Researcher: The target is asialoglycoprotein receptor 2-like from Acipenser ruthenus, possibly just one domain of it: MRRNLPVDTTQCRILHCRSSTLLRVCCPEKWVQFNGKCYYFSTDKMDWKSSRASCVSMGADLVIIKSEAEQRFLLNEAKAHAGNRYWIGLTDAVTEGAWLWVDGTPLNDKAKYWYGKEPDDWKEDEDSSGQDCADLLYMSDTLKVWSDQSCTQPPNRRICETMAVIIHI

The starting design is an 83-residue minibinder: MTLESVKERLEQAEDPYELAMRRHKGSRLISRQLGSEGDDEADRIIQEMFEVKDRGELTEEVFQSFKDRVISIVERAERVAAQ

The two are predicted to dock like this:
């Protein structure tokens, strides 16, 4: 069931909600709800910094992936657009070689989904910017689908996340 | 990195995940010669390949045909660069 709910914020936007007997869990239009969060999969492409700014402008940030369940959900959603790459909220731009999520937390050793030997020795063949960012490419049969890329090239789609609006009935 | 090296890496790809990654690494060079339209064409080929794979229809012969199509775009970029 889908319906608009009043938004209890200073910003007007159209929401759609899933209702239960106890709760309404609401995400903006075109955002997908999972486990109390809302996710936006863009169709346009930007570099990493612009992608992050775009997410922030919508009251969100680039996605932070902290669990296998979240990784599986994101891959299942990305499957409909196989072959497309999406920026995620992971970068080593603050300290080279030290990967941090956009909230400043370090990458969890047990929730790393790098493809092959990523981040790999191929860094030495990239532009001299020294900043690397992670993207995600759906591949069947594996959760290990992150790659490191230059934050400025090439442009990718993006996955933004924000908390869902929860209304107790 | 050169278009010739991108083509060599693509030729050596052994599976669809390698092909997709190696094509992506060459995206800037392709776009420089063919514009976003040429880069988008390469993206569509990769998308189609994964759709075929998800249906269980990606045989070695069909994979090779996708590889050849991606390489053809790089060859077109090489021809434009040589003009």
């Amino acid at each position: 069931m889908r319906r608009n709910l009043p938004v209890d914020t200073t910003q007007c936007r159209i929401l759609h909600c899933r209702s239960s007997t106890l709760l309404r869990v609401c995400c903006p239009e075109k955002w997908v709800q999972f486990n109390g969060k809302c996710y936006y999969f863009s169709t346009d492409k930007m570099d990493w910094k612009s992608s992050r700014a775009s997410c922030v402008s919508m009251g969100a940030d680039l996605v932070i992936i902290k669990s296998e369940a979240e990784q599986r959900f994101l891959l299942n959603e990305a499957k409909a657009h196989a072959g497309n790459r999406y920026w995620i909220g992971l970068t080593d731009a603050v300290t080279e070689g030290a990967w941090l999520w956009v909230d400043g937390t370090p990458l969890n050793d047990k929730a790393k989904y790098w493809y092959g030997k990523e981040p790999d020795d191929w860094k030495e063949d990239e532009d001299s910017s020294g900043q690397d960012c992670a993207d995600l490419l759906y591949m069947s049969d594996t959760l290990k689908v992150w790659s490191d890329q230059s934050c400025t090239q090439p442009p990718n789609r993006r996955i933004c996340e924000t908390m869902a609006v929860i209304i107790h009935i | 990195m050169t278009l010739e090296s991108v083509k060599e890496r693509l030729e050596q790809a052994e599976d669809p995940y390698e092909l997709a990654m190696r094509r992506h690494k060459g995206s800037r060079l392709i776009s420089r010669q063919l514009g976003s339209e040429g880069d988008d064409e390469a993206d569509r080929i990769i998308q189609e390949m994964f759709e075929v794979k998800d249906r269980g229809e990606l045989t070695e012969e069909v994979f090779q045909s996708f590889k050849d199509r991606v390489i053809s775009i790089v060859e077109r970029a090489e021809r434009v660069a040589a003009q």

Where does it sit?

Modeller: Its second and third helices lie across target loops and strands. The second meets the target's Tyr115, Met139, Arg85 and Pro154, the third reaches Lys45, Ala82 and Gly83, and the first touches Trp122. All structures and binding effects here are computed, so however plausible, they remain unmeasured predictions.

Researcher: The first variant changes the binder's Met21 to Phe, His24 to Asn and Asp54 to Glu. What do the originals touch?

Modeller: In the second helix, Met21 rests on the target's Tyr115, while His24 hydrogen-bonds to Arg85 and lies against Gln149 and Pro154. Asp54, in the third, grazes the target's Lys79, Tyr138 and Ser140. The modelled interface holds level, so the starting design stays. The pose shifts: Phe21 also reaches the target's Glu118, Met139 and Ser147, Asn24 bonds to Arg85 and Asp135, and Glu54 makes little contact. Gains and losses may cancel.

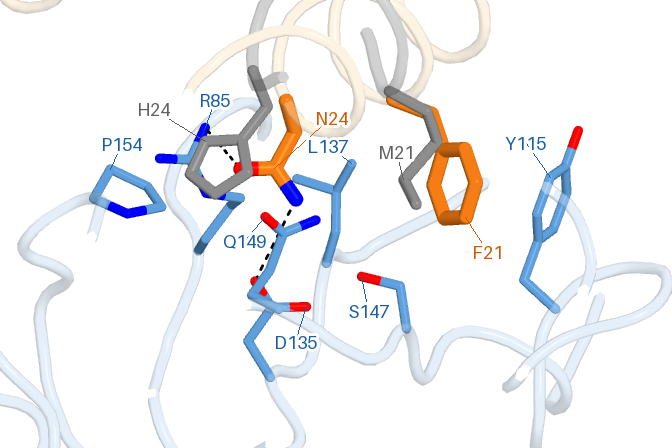
His24 to Asn and Met21 to Phe near the target's Arg85, Tyr115 and Asp135, with old side chains gray, new ones orange and target residues blue. The close-ups each come from a single predicted structure, whose polar contacts are dashed; the text goes by what most predictions agree on, which may be fewer bonds.

Researcher: What about Val80 to Ala, in the binder's fourth helix?

Modeller: Val80 has no lasting contact with the target. The modelled interface is essentially unchanged. Alanine makes none either, so the position probably matters little for recognition.

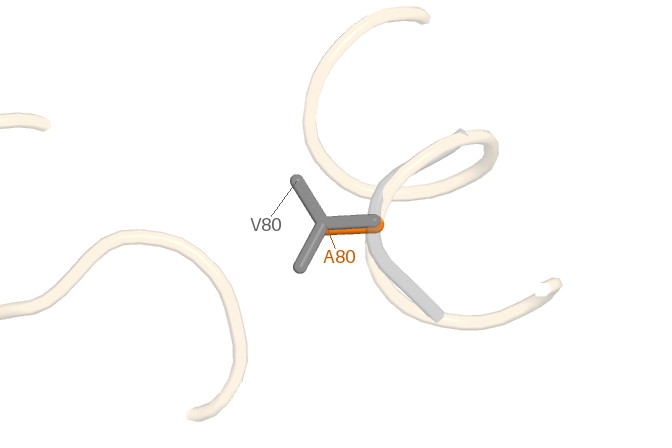
Val80 to Ala, with the old binder overlaid on the new pose and no target residue near enough to draw.

Researcher: And Ser27 to Asn, in the second helix?

Modeller: Ser27 sits against the target's Pro154. This leaves the modelled interface much as it was. Asparagine keeps that contact, and a proline ring offers its amide no hydrogen-bonding partner.

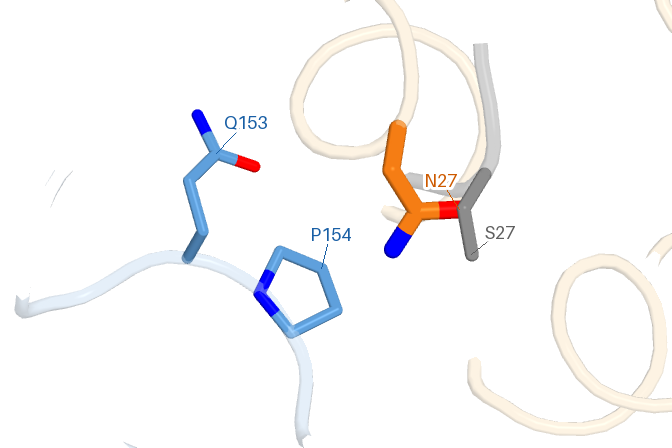
Ser27 to Asn beside the target's Gln153 and Pro154.

Researcher: What does Asp54 to Phe do?

Modeller: Asp54 only skims the target's Lys79, Tyr138 and Ser140, yet the modelled interface deteriorates. The variant cannot be placed reliably. Since glutamate is tolerated alongside other substitutions, this edge may suit an acid better than a bulky hydrophobic ring.

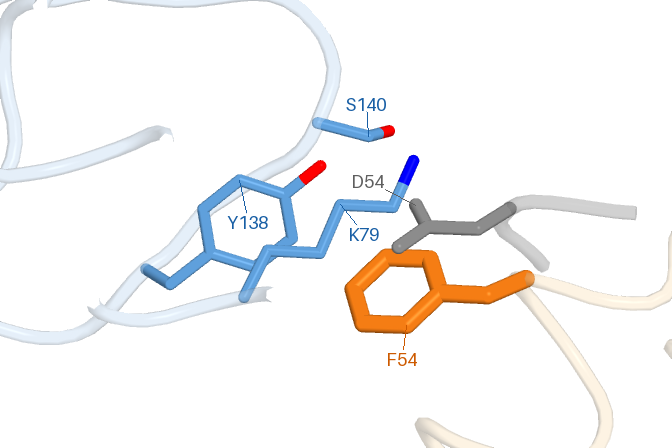
Asp54 to Phe near the target's Lys79, Tyr138 and Ser140.

Researcher: How about His24 to Tyr?

Modeller: His24 bonds to the target's Arg85, next to Gln149 and Pro154. With tyrosine the modelled interface deteriorates, and no dependable pose emerges. Histidine and asparagine both fit here, so the longer ring may crowd a compact polar spot.

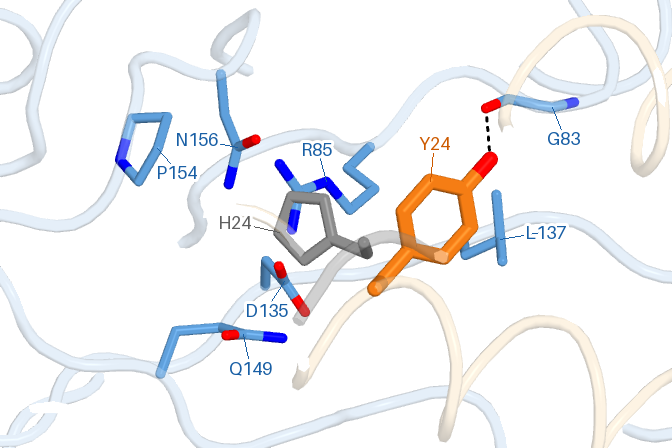
His24 to Tyr among the target's Arg85, Asp135, Gln149 and Pro154.

Researcher: One helical turn earlier, what happens with Ala20 to Met?

Modeller: Ala20 just brushes the target's Leu137. The modelled interface deteriorates sharply, with the binder's placement uncertain. Light contact need not mean spare room: a small residue may be what lets this helix lie close.

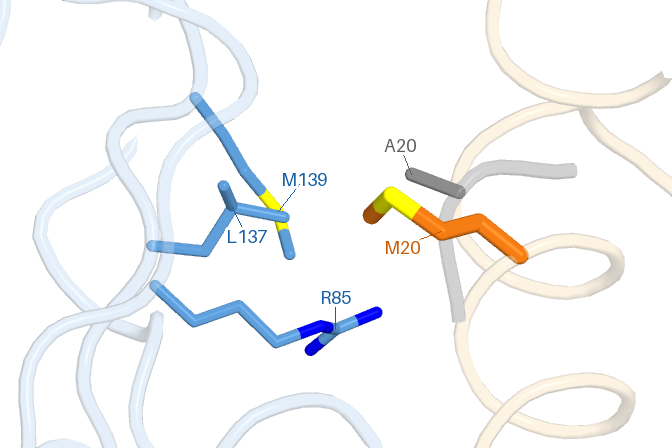
Ala20 to Met near the target's Arg85, Leu137 and Met139.

Researcher: Take Asp15 to Asn, Tyr17 to Gln and Asp43 to Ser together.

Modeller: Asp15, in a binder loop, grazes the target's Tyr115. Tyr17, in the second helix, lies against Tyr115 and Met139 and bonds to Ser140's side chain and backbone. Asp43, in the third, forms a salt bridge with the target's Lys45. The modelled interface improves, making this the best design so far.

Asn15 has no regular partner, Gln17 keeps the packing and the backbone bond, and Ser43 bonds to the backbone of the target's Gly83. The binder's Ile46 and Phe50 gain contacts with Gly83 and Ser140 respectively. Smaller side chains may let the helices settle, but no single substitution can be credited.

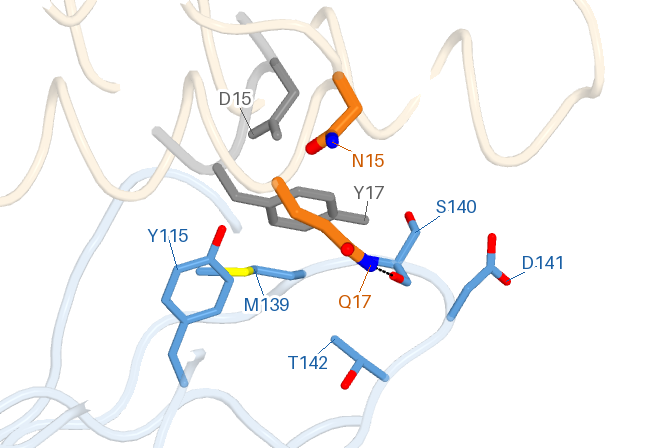
Tyr17 to Gln and Asp15 to Asn near the target's Tyr115, Met139 and Ser140.

Researcher: On that background, what about Gln47 to Arg?

Modeller: Gln47, in the third helix, now bonds to the backbone of the target's Ala80 and touches Ala82. The modelled interface improves, and the arginine is carried forward. It hydrogen-bonds to the target's backbone at Ala78, Lys79, His81 and Gly83, bonds to Asn84 and rests against Tyr138. A helix end exposes carbonyl oxygens, which likely suit arginine's positive, donor-rich tip. That apparently outweighs losses elsewhere, including the salt bridge from binder Lys25 to target Asp120.

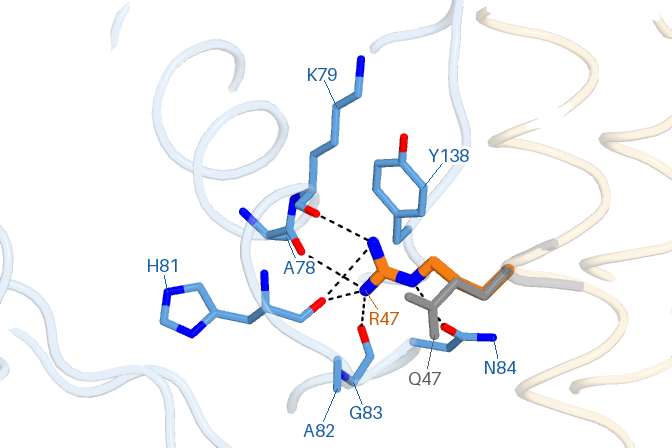
Gln47 to Arg beside the target's Ala78, Lys79, His81, Gly83 and Asn84.

Researcher: Suppose the third helix takes Ser43 to Ala, Arg47 to Gln and Lys53 to Tyr.

Modeller: Ser43 contacts the target's Asn84, Arg47 holds that backbone network, and Lys53 pairs with the target's Asp141. Overall the modelled interface stays about even, and the variant is not kept. Ala43 touches the target's Gly83, Gln47 returns to Ala80 and Ala82, and Tyr53 lies against Ser140 and Asp141, bonding to the latter. These contacts may offset the loss of arginine.

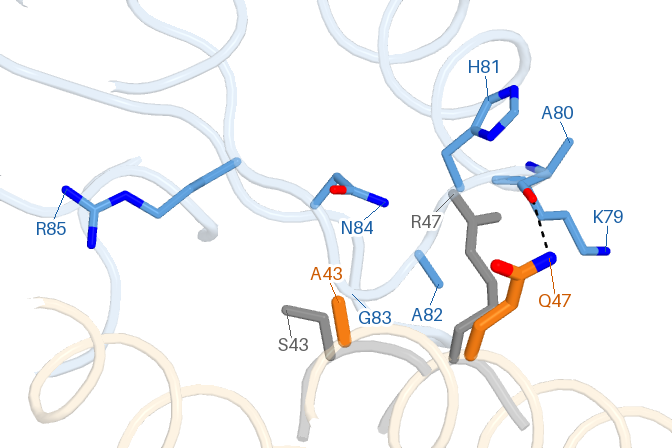
Arg47 to Gln and Ser43 to Ala along the target's Lys79 to Arg85.

Researcher: And Arg32 to Lys, in the second helix?

Modeller: Arg32 has no consistent target partner. There is no real change in the modelled interface. Lysine keeps the charge and likewise finds no partner.

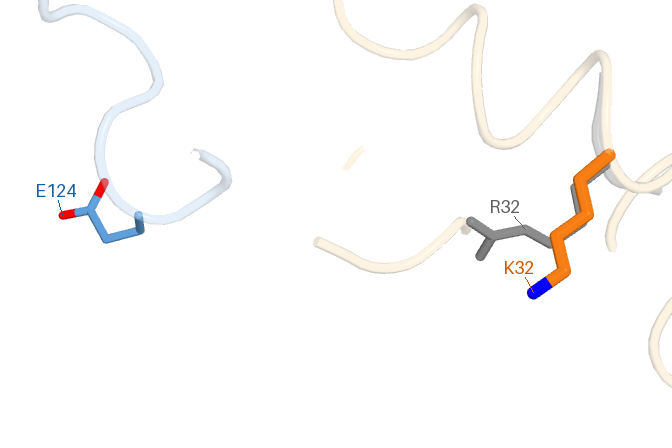
Arg32 to Lys, with the target's Glu124.

Researcher: What comes of Arg9 to Leu, Gly26 to Ala and Lys53 to Leu?

Modeller: Arg9, in the first helix, leans on the target's Trp122. Gly26, in the second, makes no persistent contact, and Lys53 pairs with the target's Asp141. The modelled interface deteriorates severely, leaving no trustworthy pose. Leucine cannot make polar bonds to Asp141 as lysine and tyrosine do, but either of the other substitutions could be responsible.

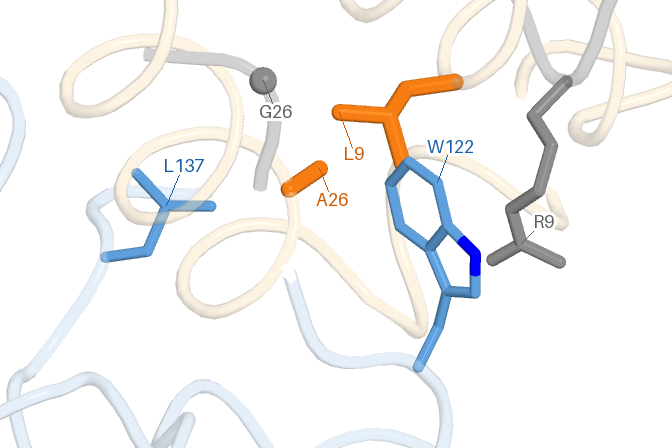
Arg9 to Leu and Gly26 to Ala, overlaid on the earlier pose, with the target's Trp122 and Leu137.

Researcher: What about Arg9 to Tyr alone?

Modeller: Arg9's contact is with the target's Trp122. The modelled interface neither gains nor loses appreciably. Tyrosine lies against the same ring, suggesting that positive charge is dispensable here.

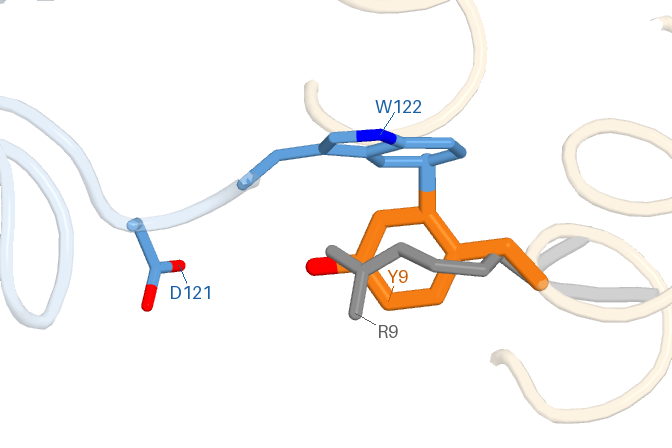
Arg9 to Tyr beside the target's Asp121 and Trp122.

Researcher: How does Phe50 to Met fare?

Modeller: From the third helix, Phe50 covers the target's Tyr138, Met139 and Ser140. Here the modelled interface deteriorates. Methionine retains only Met139, so a flexible chain probably cannot cover this loop as a broad, flat ring does.

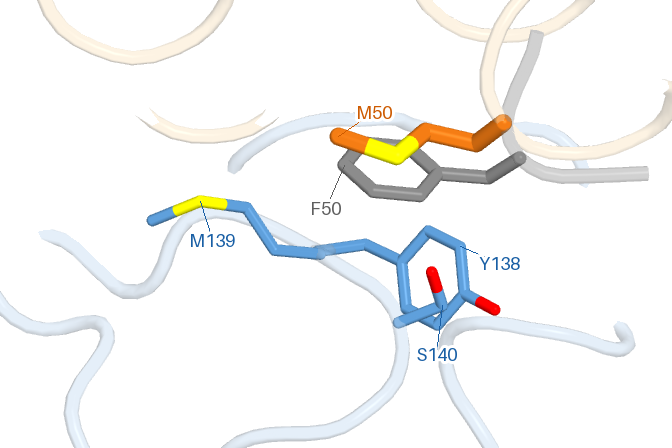
Phe50 to Met against the target's Tyr138, Met139 and Ser140.

Researcher: And Met21 to Arg?

Modeller: Met21 now nestles among the target's Tyr115, Leu137, Met139 and Ser147. The modelled interface deteriorates greatly. Arginine keeps Tyr115 and forms salt bridges with the target's Glu118 and Asp120, but leaves Leu137, Met139 and Ser147. Exposed charge pairs likely cannot repay the lost hydrophobic packing, which fits phenylalanine being tolerated earlier.

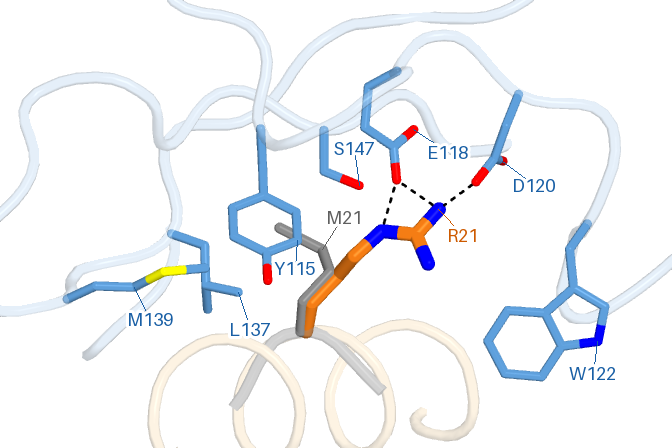
Met21 to Arg among the target's Tyr115, Glu118, Asp120, Leu137 and Met139.

Researcher: What does Ser31 to Tyr do, further along the second helix?

Modeller: Ser31 has no stable contact with the target. The modelled interface improves, and this becomes the best design so far. Tyrosine reaches the target's Gln153, Pro154 and Pro155, while the backbone of binder His24 gains a bond to target Gln149. Aromatic rings stack well against prolines, which probably explains the gain.

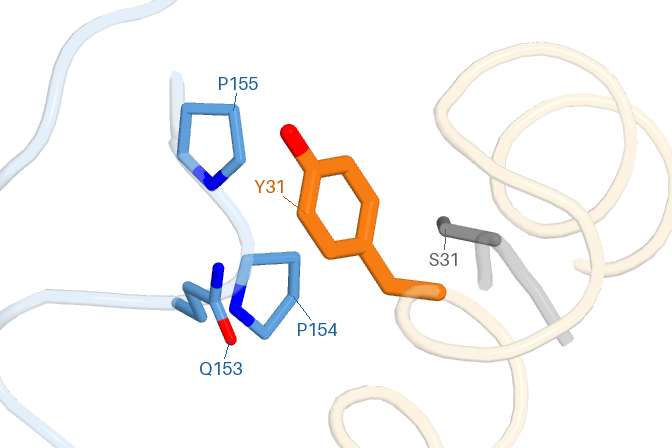
Ser31 to Tyr near the target's Gln153, Pro154 and Pro155.

Researcher: What about Arg9 to Lys?

Modeller: Arg9 still rests on the target's Trp122. The modelled interface comes out about the same, so arginine stays. Lysine keeps the contact, as tyrosine does, suggesting that several sizeable side chains can serve.

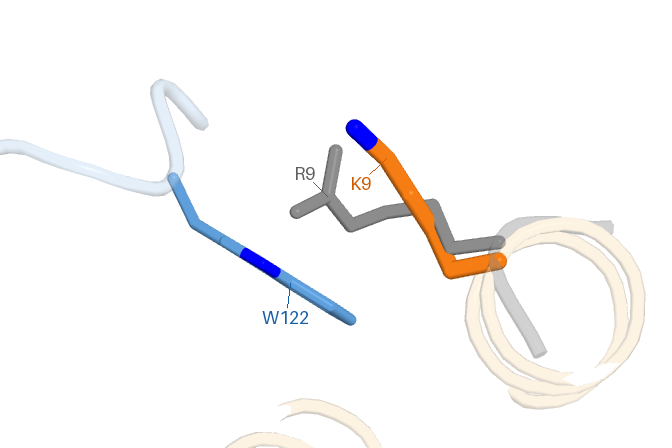
Arg9 to Lys beside the target's Trp122.

Researcher: And Glu18 to Val, Arg23 to Phe and Lys53 to Arg together?

Modeller: In the second helix, Glu18 bonds through its backbone to the target's Tyr115, and Arg23 sits near the like-charged target Arg85. Lys53 pairs with the target's Asp141. The modelled interface deteriorates. Val18 hardly reaches Tyr115, Phe23 finds no regular partner, and Arg53 bonds to the target's Ser140 instead of Asp141. The lost bonds may outweigh any relief from repulsion, though the effects cannot be separated.

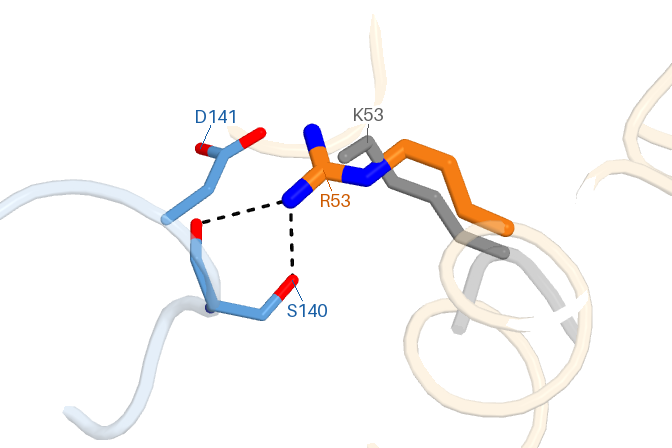
Lys53 to Arg near the target's Ser140 and Asp141.

Researcher: Which design is best overall?

Modeller: The one carrying Asp15 to Asn, Tyr17 to Gln, Ser31 to Tyr, Asp43 to Ser and Gln47 to Arg. Its modelled interface improves greatly over the start and is confidently predicted. Its sequence is: MTLESVKERLEQAENPQELAMRRHKGSRLIYRQLGSEGDDEASRIIREMFEVKDRGELTEEVFQSFKDRVISIVERAERVAAQ

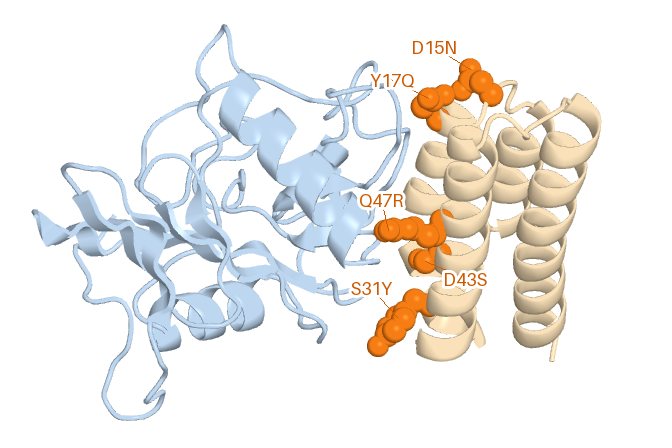
The final complex, with the target pale blue, the binder pale orange and side chains that differ from the start as orange spheres.

Researcher: So what does this target want from a binder?

Modeller: The predictions favor a hydrophobic residue at binder position 21 against the target's Tyr115, Leu137 and Met139, an aromatic ring at 50 over Met139 and Ser140, and tyrosine at 31 against Pro154 and Pro155. They favor arginine at 47 for the target's backbone around Lys79 and Gly83, although a combined variant does about as well without it.

Position 20 appears to need a small side chain, and 24 a compact polar one near the target's Arg85 and Asp135. An acid seems to suit 54, which finally pairs with the target's Lys79, and 53 may benefit from bonding to Asp141. Asn15, Gln17 and Ser43 are supported only as a set, while binder positions 9, 27, 32 and 80 accept the single substitutions tried.

The predictions argue against extra bulk at 20 and 24, a hydrophobic ring at 54, losing the ring at 50, and trading the hydrophobic packing at 21 for salt bridges.